# Nanobody design against UPF0235 protein F2790_03570

Target, UPF0235 protein F2790_03570 from Actinomycetes: MPRTSLLTTNPESLGTSPASAVRITVHVHPGSKSPGVGGSYDGQLIVRVRERAVDGSATDAVTASLATAFSVTQRSVVCIRGAISRTKTFEIEGDDITLGAALAQLLQ

Starting nanobody (the binder, numbered sequentially along its chain): EVQLVESGGGLVQAGGSLRLSCAASGSTSSITNMGWYRQAPGKQRVVVASITSSGITIYSNSVKGRFTISRDNAKNTVYLQMNSLKPEDTAVYYCWLIQSSGKFYWGQGTQVTVSS

This is the structural model for those sequences.
């Protein structure tokens, strides 16, 4: 698609095309007074949100936080697993070098 | 849990070459991406190169043409061949990997020092 395909690849073919999306698993800390993204737990990026439940509203908050942290638009961040779970998996569209650099800093 | 162990770092003169290796062990199923980043003293970590399980490679502009990433999927090992080394390449080099689950792991790093 011209709108998004100029910089992205089809997720279903990740093994055969330039990588323009990365799967990231996050561990959500709900009910936090200090929301933000950073740190890790068992290979999971920690995301702290103000929302007390790990339901759809928390998923929206995590989506927004990841978009900011990875410097991408919110539509580039899609929850693909765990929408009602503390452990959520997202696909994040973007340049692989830029996404990797952001992740490296967030995991410090 | 996954453990990553880097090796192959050291001191080399400018224009020289080094080959880094990084082996993954533990719960290593379904690794989709492996790669390298580096951190120079007083600077932020930057991505150097990455490689997918099918062999697709991406390089930062600063290393294109000089560095080559490769992987051995059977050994869960990623390599970085570094040629035409410059003092600006001096850094701690860390390997990293991503599993299909989306989990990330980073190694402890290996020092590369390029003298002029």
């Amino acid at each position: 698609m011209p709108r998004t395909s100029l910089l992205t690849t089809n997720p279903e073919s990740l093994g055969t095309s330039p990588a323009s999306a990365v799967r990231i698993t996050v561990h959500v800390h709900p009910g936090s007074k200090s929301p933000g993204v950073g740190g890790s737990y068992d290979g999971q990026l920690i995301v702290r949100v103000r929302e007390r439940a790990v339901d759809g509203s928390a998923t929206d908050a995590v989506t927004a936080s990841l978009a900011t942290a990875f410097s991408v638009t919110q539509r580039s961040v899609v929850c693909i697993r765990g929408a009602i779970s503390r452990t959520k998996t997202f696909e994040i569209e973007g340049d692989d070098i830029t996404l990797g650099a952001a992740l490296a800093q967030l995991l410090q | 849990e996954v453990q990553l162990v880097e090796s192959g770092g050291g001191l080399v003169q400018a224009g020289g070459s080094l080959r880094l290796s990084c082996a993954a062990s533990g719960s290593t199923s379904s690794i989709t991406n492996m790669g390298w980043y580096r951190q120079a003293p007083g600077k932020q970590r930057v991505v150097v190169a990455s490689i997918t399980s099918s062999g697709i490679t991406i390089y930062s502009n600063s290393v294109k043409g000089r560095f080559t990433i490769s992987r051995d999927n059977a050994k869960n090992t990623v390599y970085l061949q570094m040629n035409s080394l410059k003092p600006e390449d001096t850094a701690v080099y860390y390997c990293w990997l991503i599993q299909s689950s989306g989990k990330f792991y980073w190694g402890q790093g290996t020092q590369v020092t390029v003298s002029s």

All structures here are computed, and each change in binding is a prediction rather than a measurement.

Variant 1. Per the model, S50N/S54D/F104L moves binding downward relative to the starting design, which remains the current lead. Binder F104, in CDR3, lies against the target's hydrophobic I24, L103 and L107, and its backbone hydrogen-bonds to that of target G43. In CDR2, S50 only grazes target D96 and S54 has no lasting contact. The variant cannot be placed reliably on the target. Leucine may fill the hydrophobic patch less well than a ring does, but the three swaps are not separated.

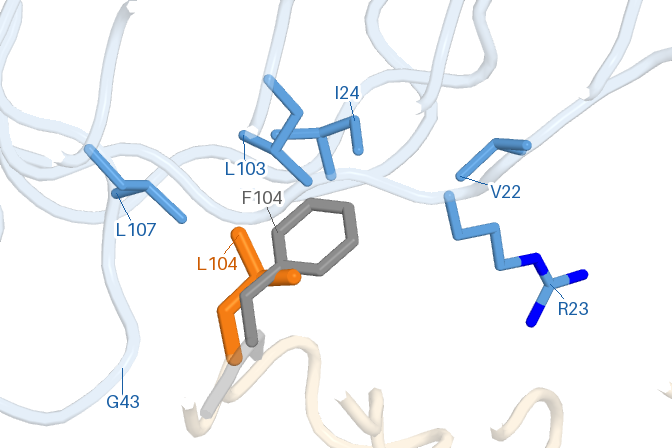
F104L near target I24, G43, L103 and L107, with the variant laid onto the earlier pose, the old side chain gray, the new one orange and target residues blue. Only one of the repeated predictions is pictured each time, with dashes for its possible hydrogen bonds; the text counts only contacts that most of the models share.

Variant 2. With F104M alone, predicted binding goes down. Methionine is hydrophobic but flexible, and it lacks the flat face that the binder's phenylalanine presents to target I24, L103 and L107. No dependable pose emerges, which suggests that the starting interface relies on that ring.

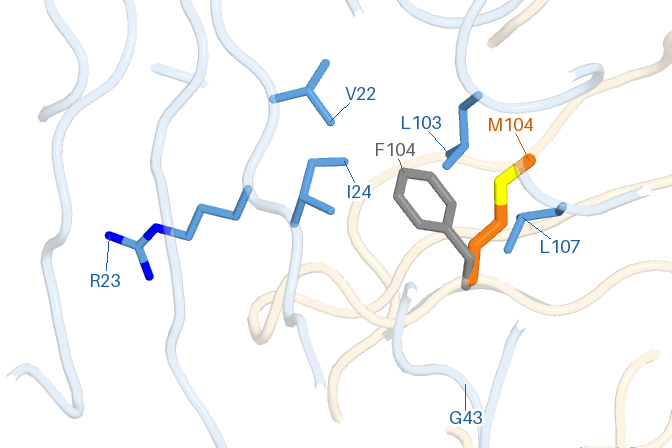
F104M overlaid on the earlier pose, with target I24, G43, L103 and L107.

Variant 3. The computed outcome of K103W is a loss of binding to the target. Binder K103, in CDR3, forms a salt bridge with target D42 and rests against G43 in the same loop. Tryptophan replaces the positive charge with a bulky neutral ring, and the placement becomes uncertain. The salt bridge plausibly helps to hold this pose.

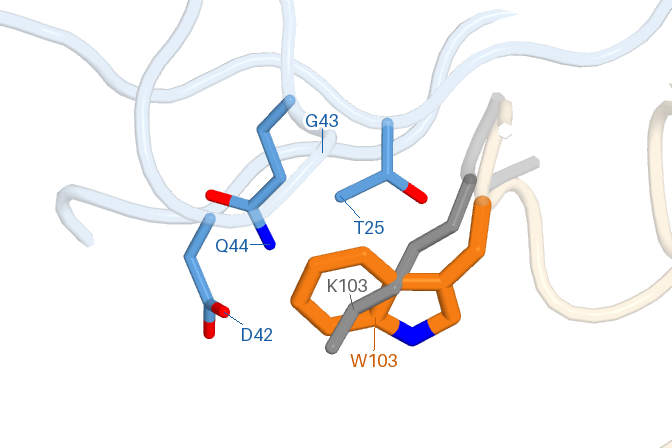
K103W beside target T25, D42, G43 and Q44.

Variant 4. For N33F/I56S, the predicted direction of binding is upward, and both swaps carry forward into the current lead. In CDR1, N33 has no lasting contact, while the new phenylalanine just reaches target D96. In CDR2, serine gives up the faint contact of I56 with target L14. The pose shifts, and binder I58 loses its contact with D96. These small changes do not explain the gain, and neither swap can be credited alone.

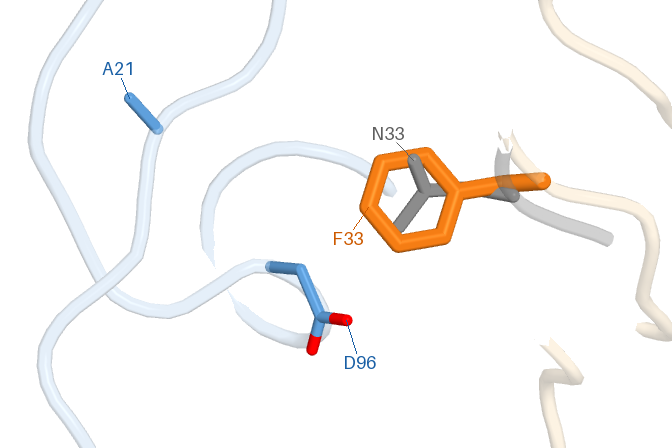
N33F with target A21 and D96.

Variant 5. If Y59F/I98D/F104V goes ahead, the current lead is expected to remain by far the better binder. Y59, in CDR2, makes no steady contact, and I98, in CDR3, brushes target R23. F104 now lies against target G43 and L107 and retains its backbone bond to G43. The variant has no reliable placement. Aspartate could in principle pair with R23, but it also brings a charge close to hydrophobic surface, and valine has much less reach than phenylalanine. Either could contribute.

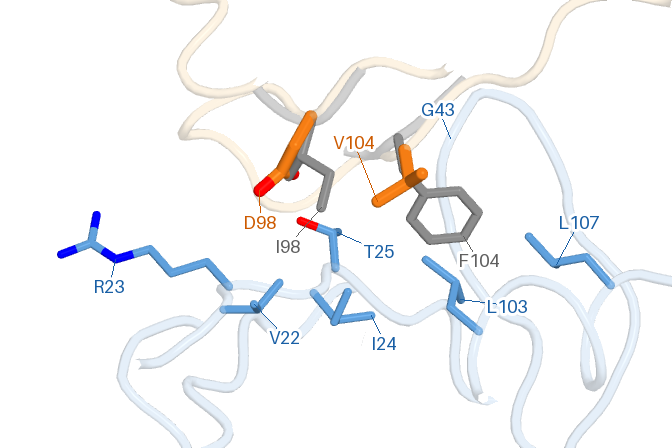
F104V and I98D overlaid on the earlier pose, with target R23, I24, G43, L103 and L107.

Variant 6. In the model, F33N/K103D looks like a large step backward. The first swap restores the binder's original asparagine, removing the ring that grazes target D96. The second turns the lysine paired with target D42 into an acid, so attraction would become repulsion. That is a plausible reason why the model cannot settle on a pose, although the loss of F33 may also matter.

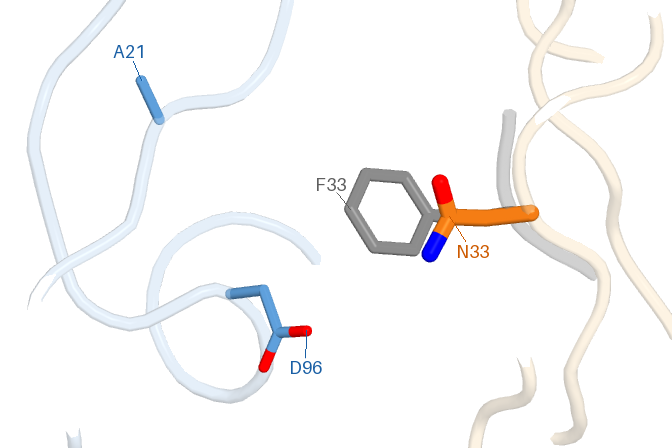
F33N overlaid on the earlier pose, with target A21 and D96.

Variant 7. Per the model, I98L moves binding sharply upward, and this variant becomes the current lead. The binder's isoleucine only brushes target R23, whereas leucine lightly touches R23, I24 and L103. The larger changes are elsewhere. The pose shifts, binder T32 meets target V22, and F33 settles against L99 and L103 on the target helix, while binder S101 loses its backbone hydrogen bond to target T25. Leucine branches farther from the backbone than isoleucine, and this change of shape probably lets CDR1 seat on the hydrophobic surface.

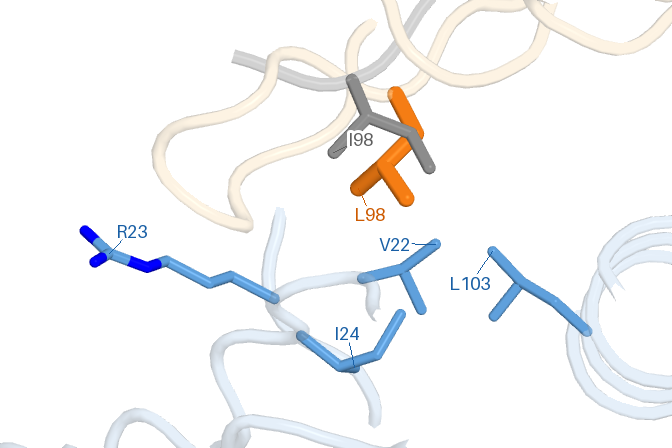
I98L among target V22, R23, I24 and L103.

Variant 8. When K103W is made on this new lead, predicted binding goes down. Binder K103 now only rests against target G43, without the salt bridge to D42. Tryptophan covers more, lying across target T25, G43, Q44 and T87, but framework V47 loses its backbone hydrogen bond to target Q108. The added surface may come at the cost of fit elsewhere in the interface.

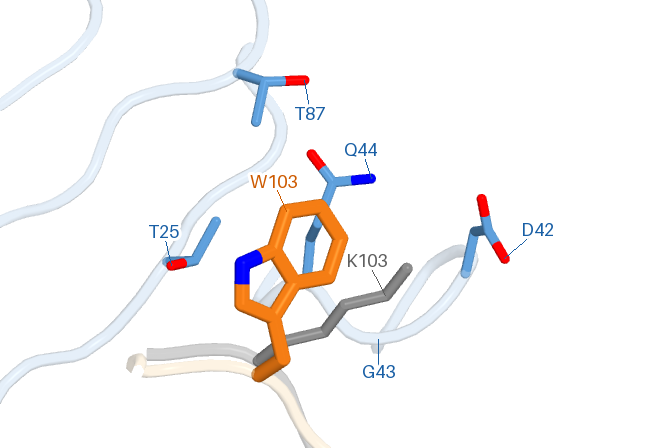
K103W with target T25, D42, G43, Q44 and T87, the old binder laid onto the new pose.

Variant 9. The modelled outcome of F33L/S54H/F104Y is a large loss of binding. Binder F33 covers target V22, L99, G100 and L103, while leucine reaches only I97 and G100. Histidine drops the hydrogen bond from S54 to target D96. Tyrosine keeps much of the packing of F104 and hydrogen-bonds to the backbone of target T25 and L45, but the backbone pairing with G43 is gone.

Elsewhere, binder T52 gains target I97, T32 leaves V22, and framework Y37 leaves L107 and Q108. The new hydrogen bonds apparently do not offset these losses, though the cost cannot be assigned to a single swap.

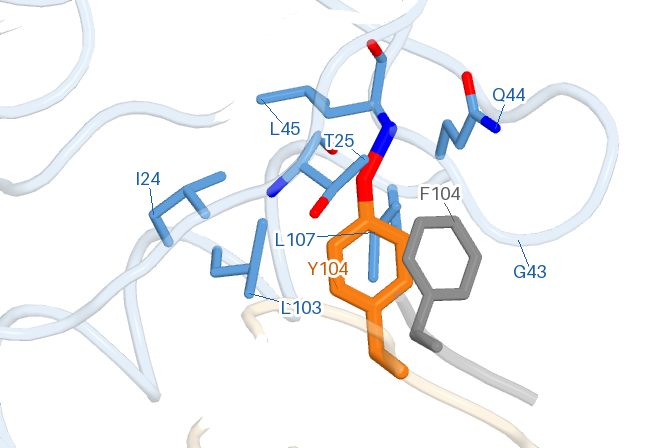
F104Y with target I24, T25, G43, L45, L103 and L107.

Variant 10. For I58T/K103W, the computed direction of binding is steeply downward. Binder I58, in CDR2, sits against I97, G100 and A101 on the target helix, a nonpolar surface less suited to the smaller, polar threonine. K103W again replaces the lysine beside target G43, and this time no trustworthy pose results. Since K103W alone costs less on the same lead, I58T probably adds to the loss.

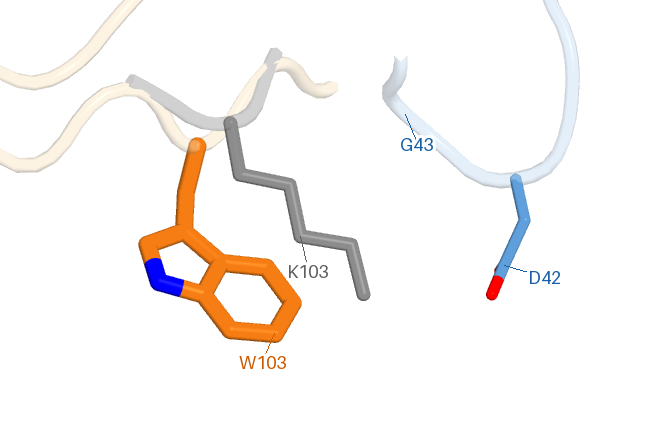
K103W overlaid on the earlier pose, with target D42 and G43.

Variant 11. If I58T/K103W/F104M goes ahead, the current lead is predicted to stay well in front. Beyond the swaps of variant 10, this replaces the binder ring that touches target S40, G43, Q44, L45 and L107. The placement is again unreliable, so methionine does not rescue the other two swaps. Its own effect cannot be read from this result.

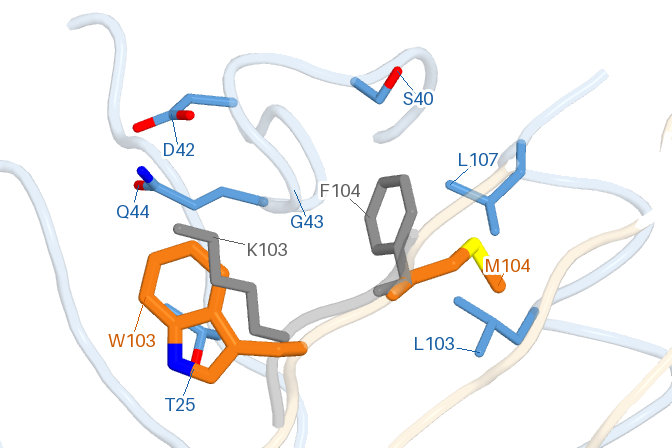
F104M and K103W overlaid on the earlier pose, with target T25, S40, G43, Q44 and L107.

Variant 12. As modelled, T52V/S101N/G102N looks like a major step backward. Binder T52, in CDR2, touches target D96 and hydrogen-bonds to it, and valine keeps the shape without the hydroxyl. In CDR3, S101 skims target R23, T25 and T89, and G102 pairs backbone to backbone with T25. The variant finds no dependable pose. The asparagines may crowd this close approach to the target strand, but the missing hydroxyl could also contribute.

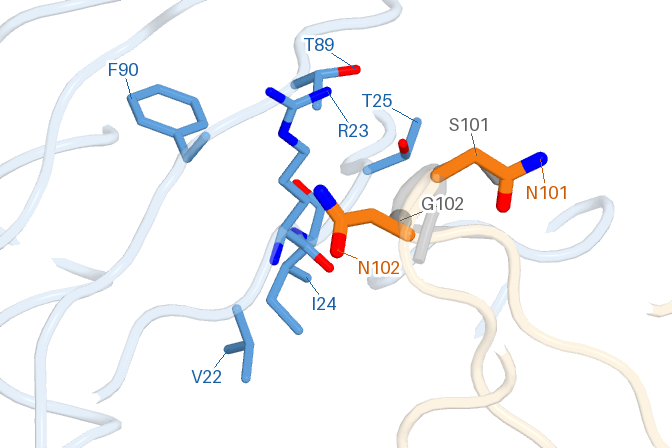
G102N and S101N overlaid on the earlier pose, with target R23, I24, T25 and T89.

Variant 13. Per the model, G102E moves binding downward from the current lead. The binder's glutamate barely reaches target T25, and the backbone pairing made by glycine disappears. Neighbouring S101 picks up backbone hydrogen bonds to target R23 and T25, while T32 loses target V22. This single swap suggests that glycine's small size and backbone freedom let CDR3 lie properly against the strand.

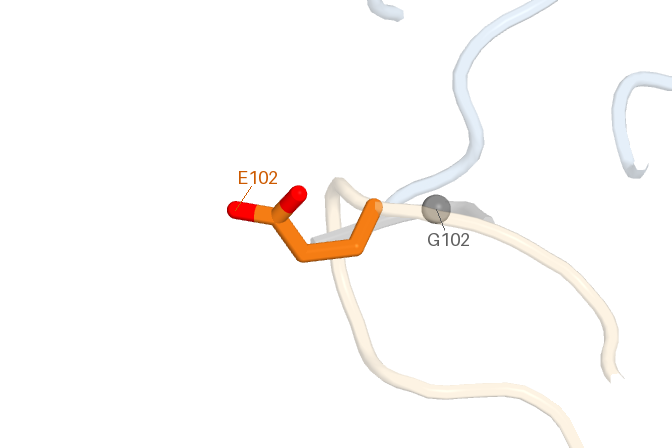
G102E with the old binder laid onto the new pose and no target residue close enough to be drawn.

Variant 14. With K103W/F104M/Y105K, predicted binding goes up, and all three swaps enter the current lead. Binder W103 spreads over target T25, G43, Q44 and T87, where lysine touches only G43. M104 keeps the backbone bond to G43 and the packing against G43, Q44, L45 and L107, but not S40. Framework W106 now hydrogen-bonds to target S40, and I58 loses target I97. Neither tyrosine nor lysine at CDR3 position 105 makes a lasting contact.

K103W and F104M each lower predicted binding in earlier variants, so their value seems to depend on context. Unlike variant 8, this design retains the bond from binder V47 to target Q108, and unlike variant 11, it keeps I58 and adds K105. Flexible methionine may help accommodate the tryptophan, but the gain belongs to the combination.

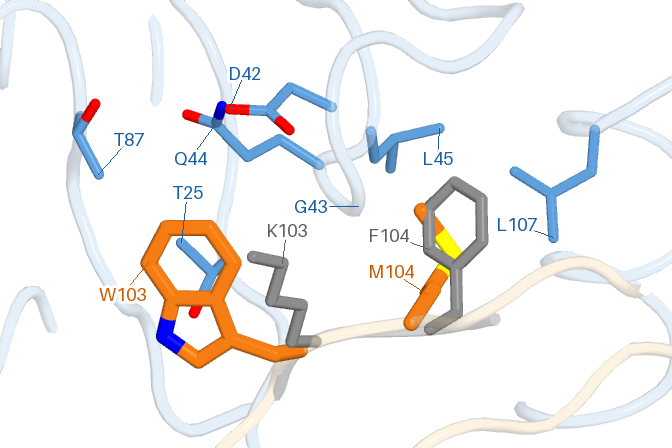
F104M and K103W with target T25, G43, Q44, L45, T87 and L107.

Variant 15. The predicted outcome of F33N/S56R/G102A is a large loss of binding. Arginine retains the contact of binder S56 with target I97 and adds salt bridges to D95 and D96. Asparagine, however, only skims target D96 and G100, abandoning the hydrophobic patch under F33. Alanine touches target I24 but loses the hydrogen bonds from G102 to T25.

The pose shifts, and framework R45 and V47 gain contacts with target Q105. Binder T32 leaves target V22, and Y37 and R45 lose their contacts with L107. The salt bridges seem unable to repay the lost packing and backbone pairing, although S56R is not tried alone.

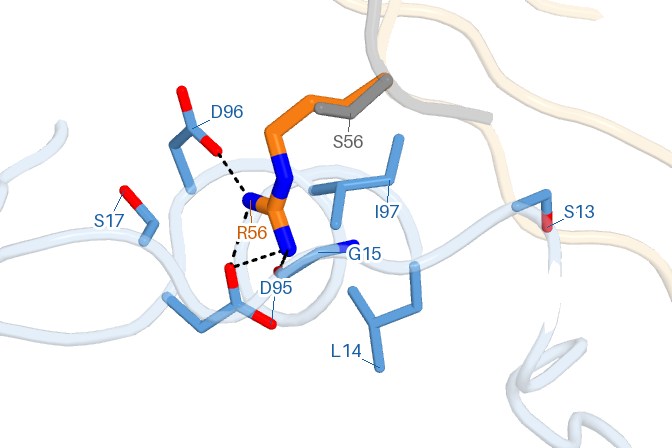
S56R with target L14, D95, D96 and I97, the old binder laid onto the new pose.

Variant 16. For T52L, predicted binding moves in neither direction, and the current lead stands. In this lead, binder T52 rests against target D96 without a hydrogen bond. Leucine keeps that contact and also reaches I97. The position appears to tolerate a larger nonpolar side chain without benefiting from it.

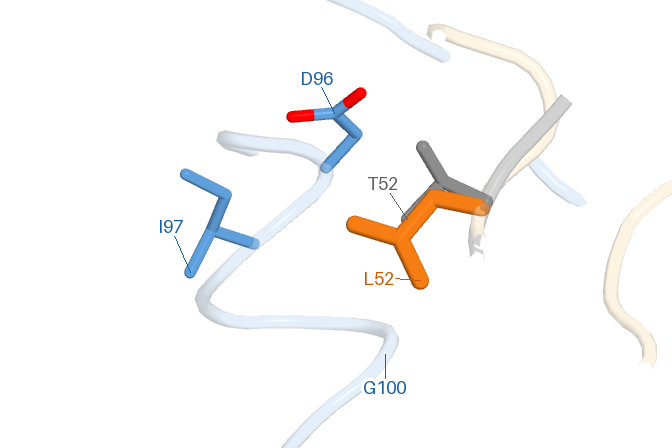
T52L beside target D96, I97 and G100.

The best design overall is variant 14, which carries N33F/I56S/I98L/K103W/F104M/Y105K relative to the start. Its predicted binding is far better than that of the starting nanobody, and its interface is modelled with confidence.

Final sequence: EVQLVESGGGLVQAGGSLRLSCAASGSTSSITFMGWYRQAPGKQRVVVASITSSGSTIYSNSVKGRFTISRDNAKNTVYLQMNSLKPEDTAVYYCWLLQSSGWMKWGQGTQVTVSS

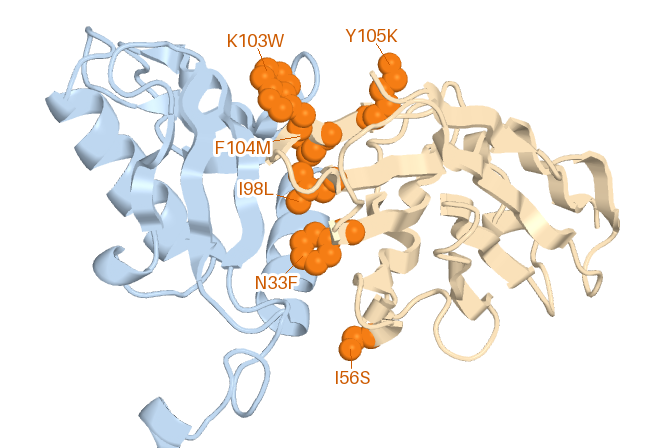
The whole final complex, with the target pale blue, the binder pale orange and the side chains that differ from the start as orange spheres.

The predictions favor a binder that covers the nonpolar face of the target helix while CDR3 pairs its backbone with target T25 and G43. On the helix side, they favor an aromatic ring at binder 33 against target V22, L99, G100 and L103, and isoleucine at 58 over G100 and A101. Leucine at 98 is the clearest single gain, apparently through its effect on the pose. Binder Y37, R45, V47, W96 and W106, none of them varied, together hold the region from target L103 to Q108.

In CDR3, the predictions favor glycine at 102 and a sizeable hydrophobic side chain at 104 that preserves the backbone bond to target G43. Lysine suits 103 while it pairs with target D42, and tryptophan there is favored only together with M104 and K105. Position 52 accepts threonine or leucine in the final design.

The predictions argue against adding a side chain at binder 102. Less directly, because these swaps come only in combinations, they disfavor a smaller or polar residue at 33 or 58, an acid at 98 or 103, and new salt bridges or hydrogen bonds gained while hydrophobic packing and backbone pairing are lost.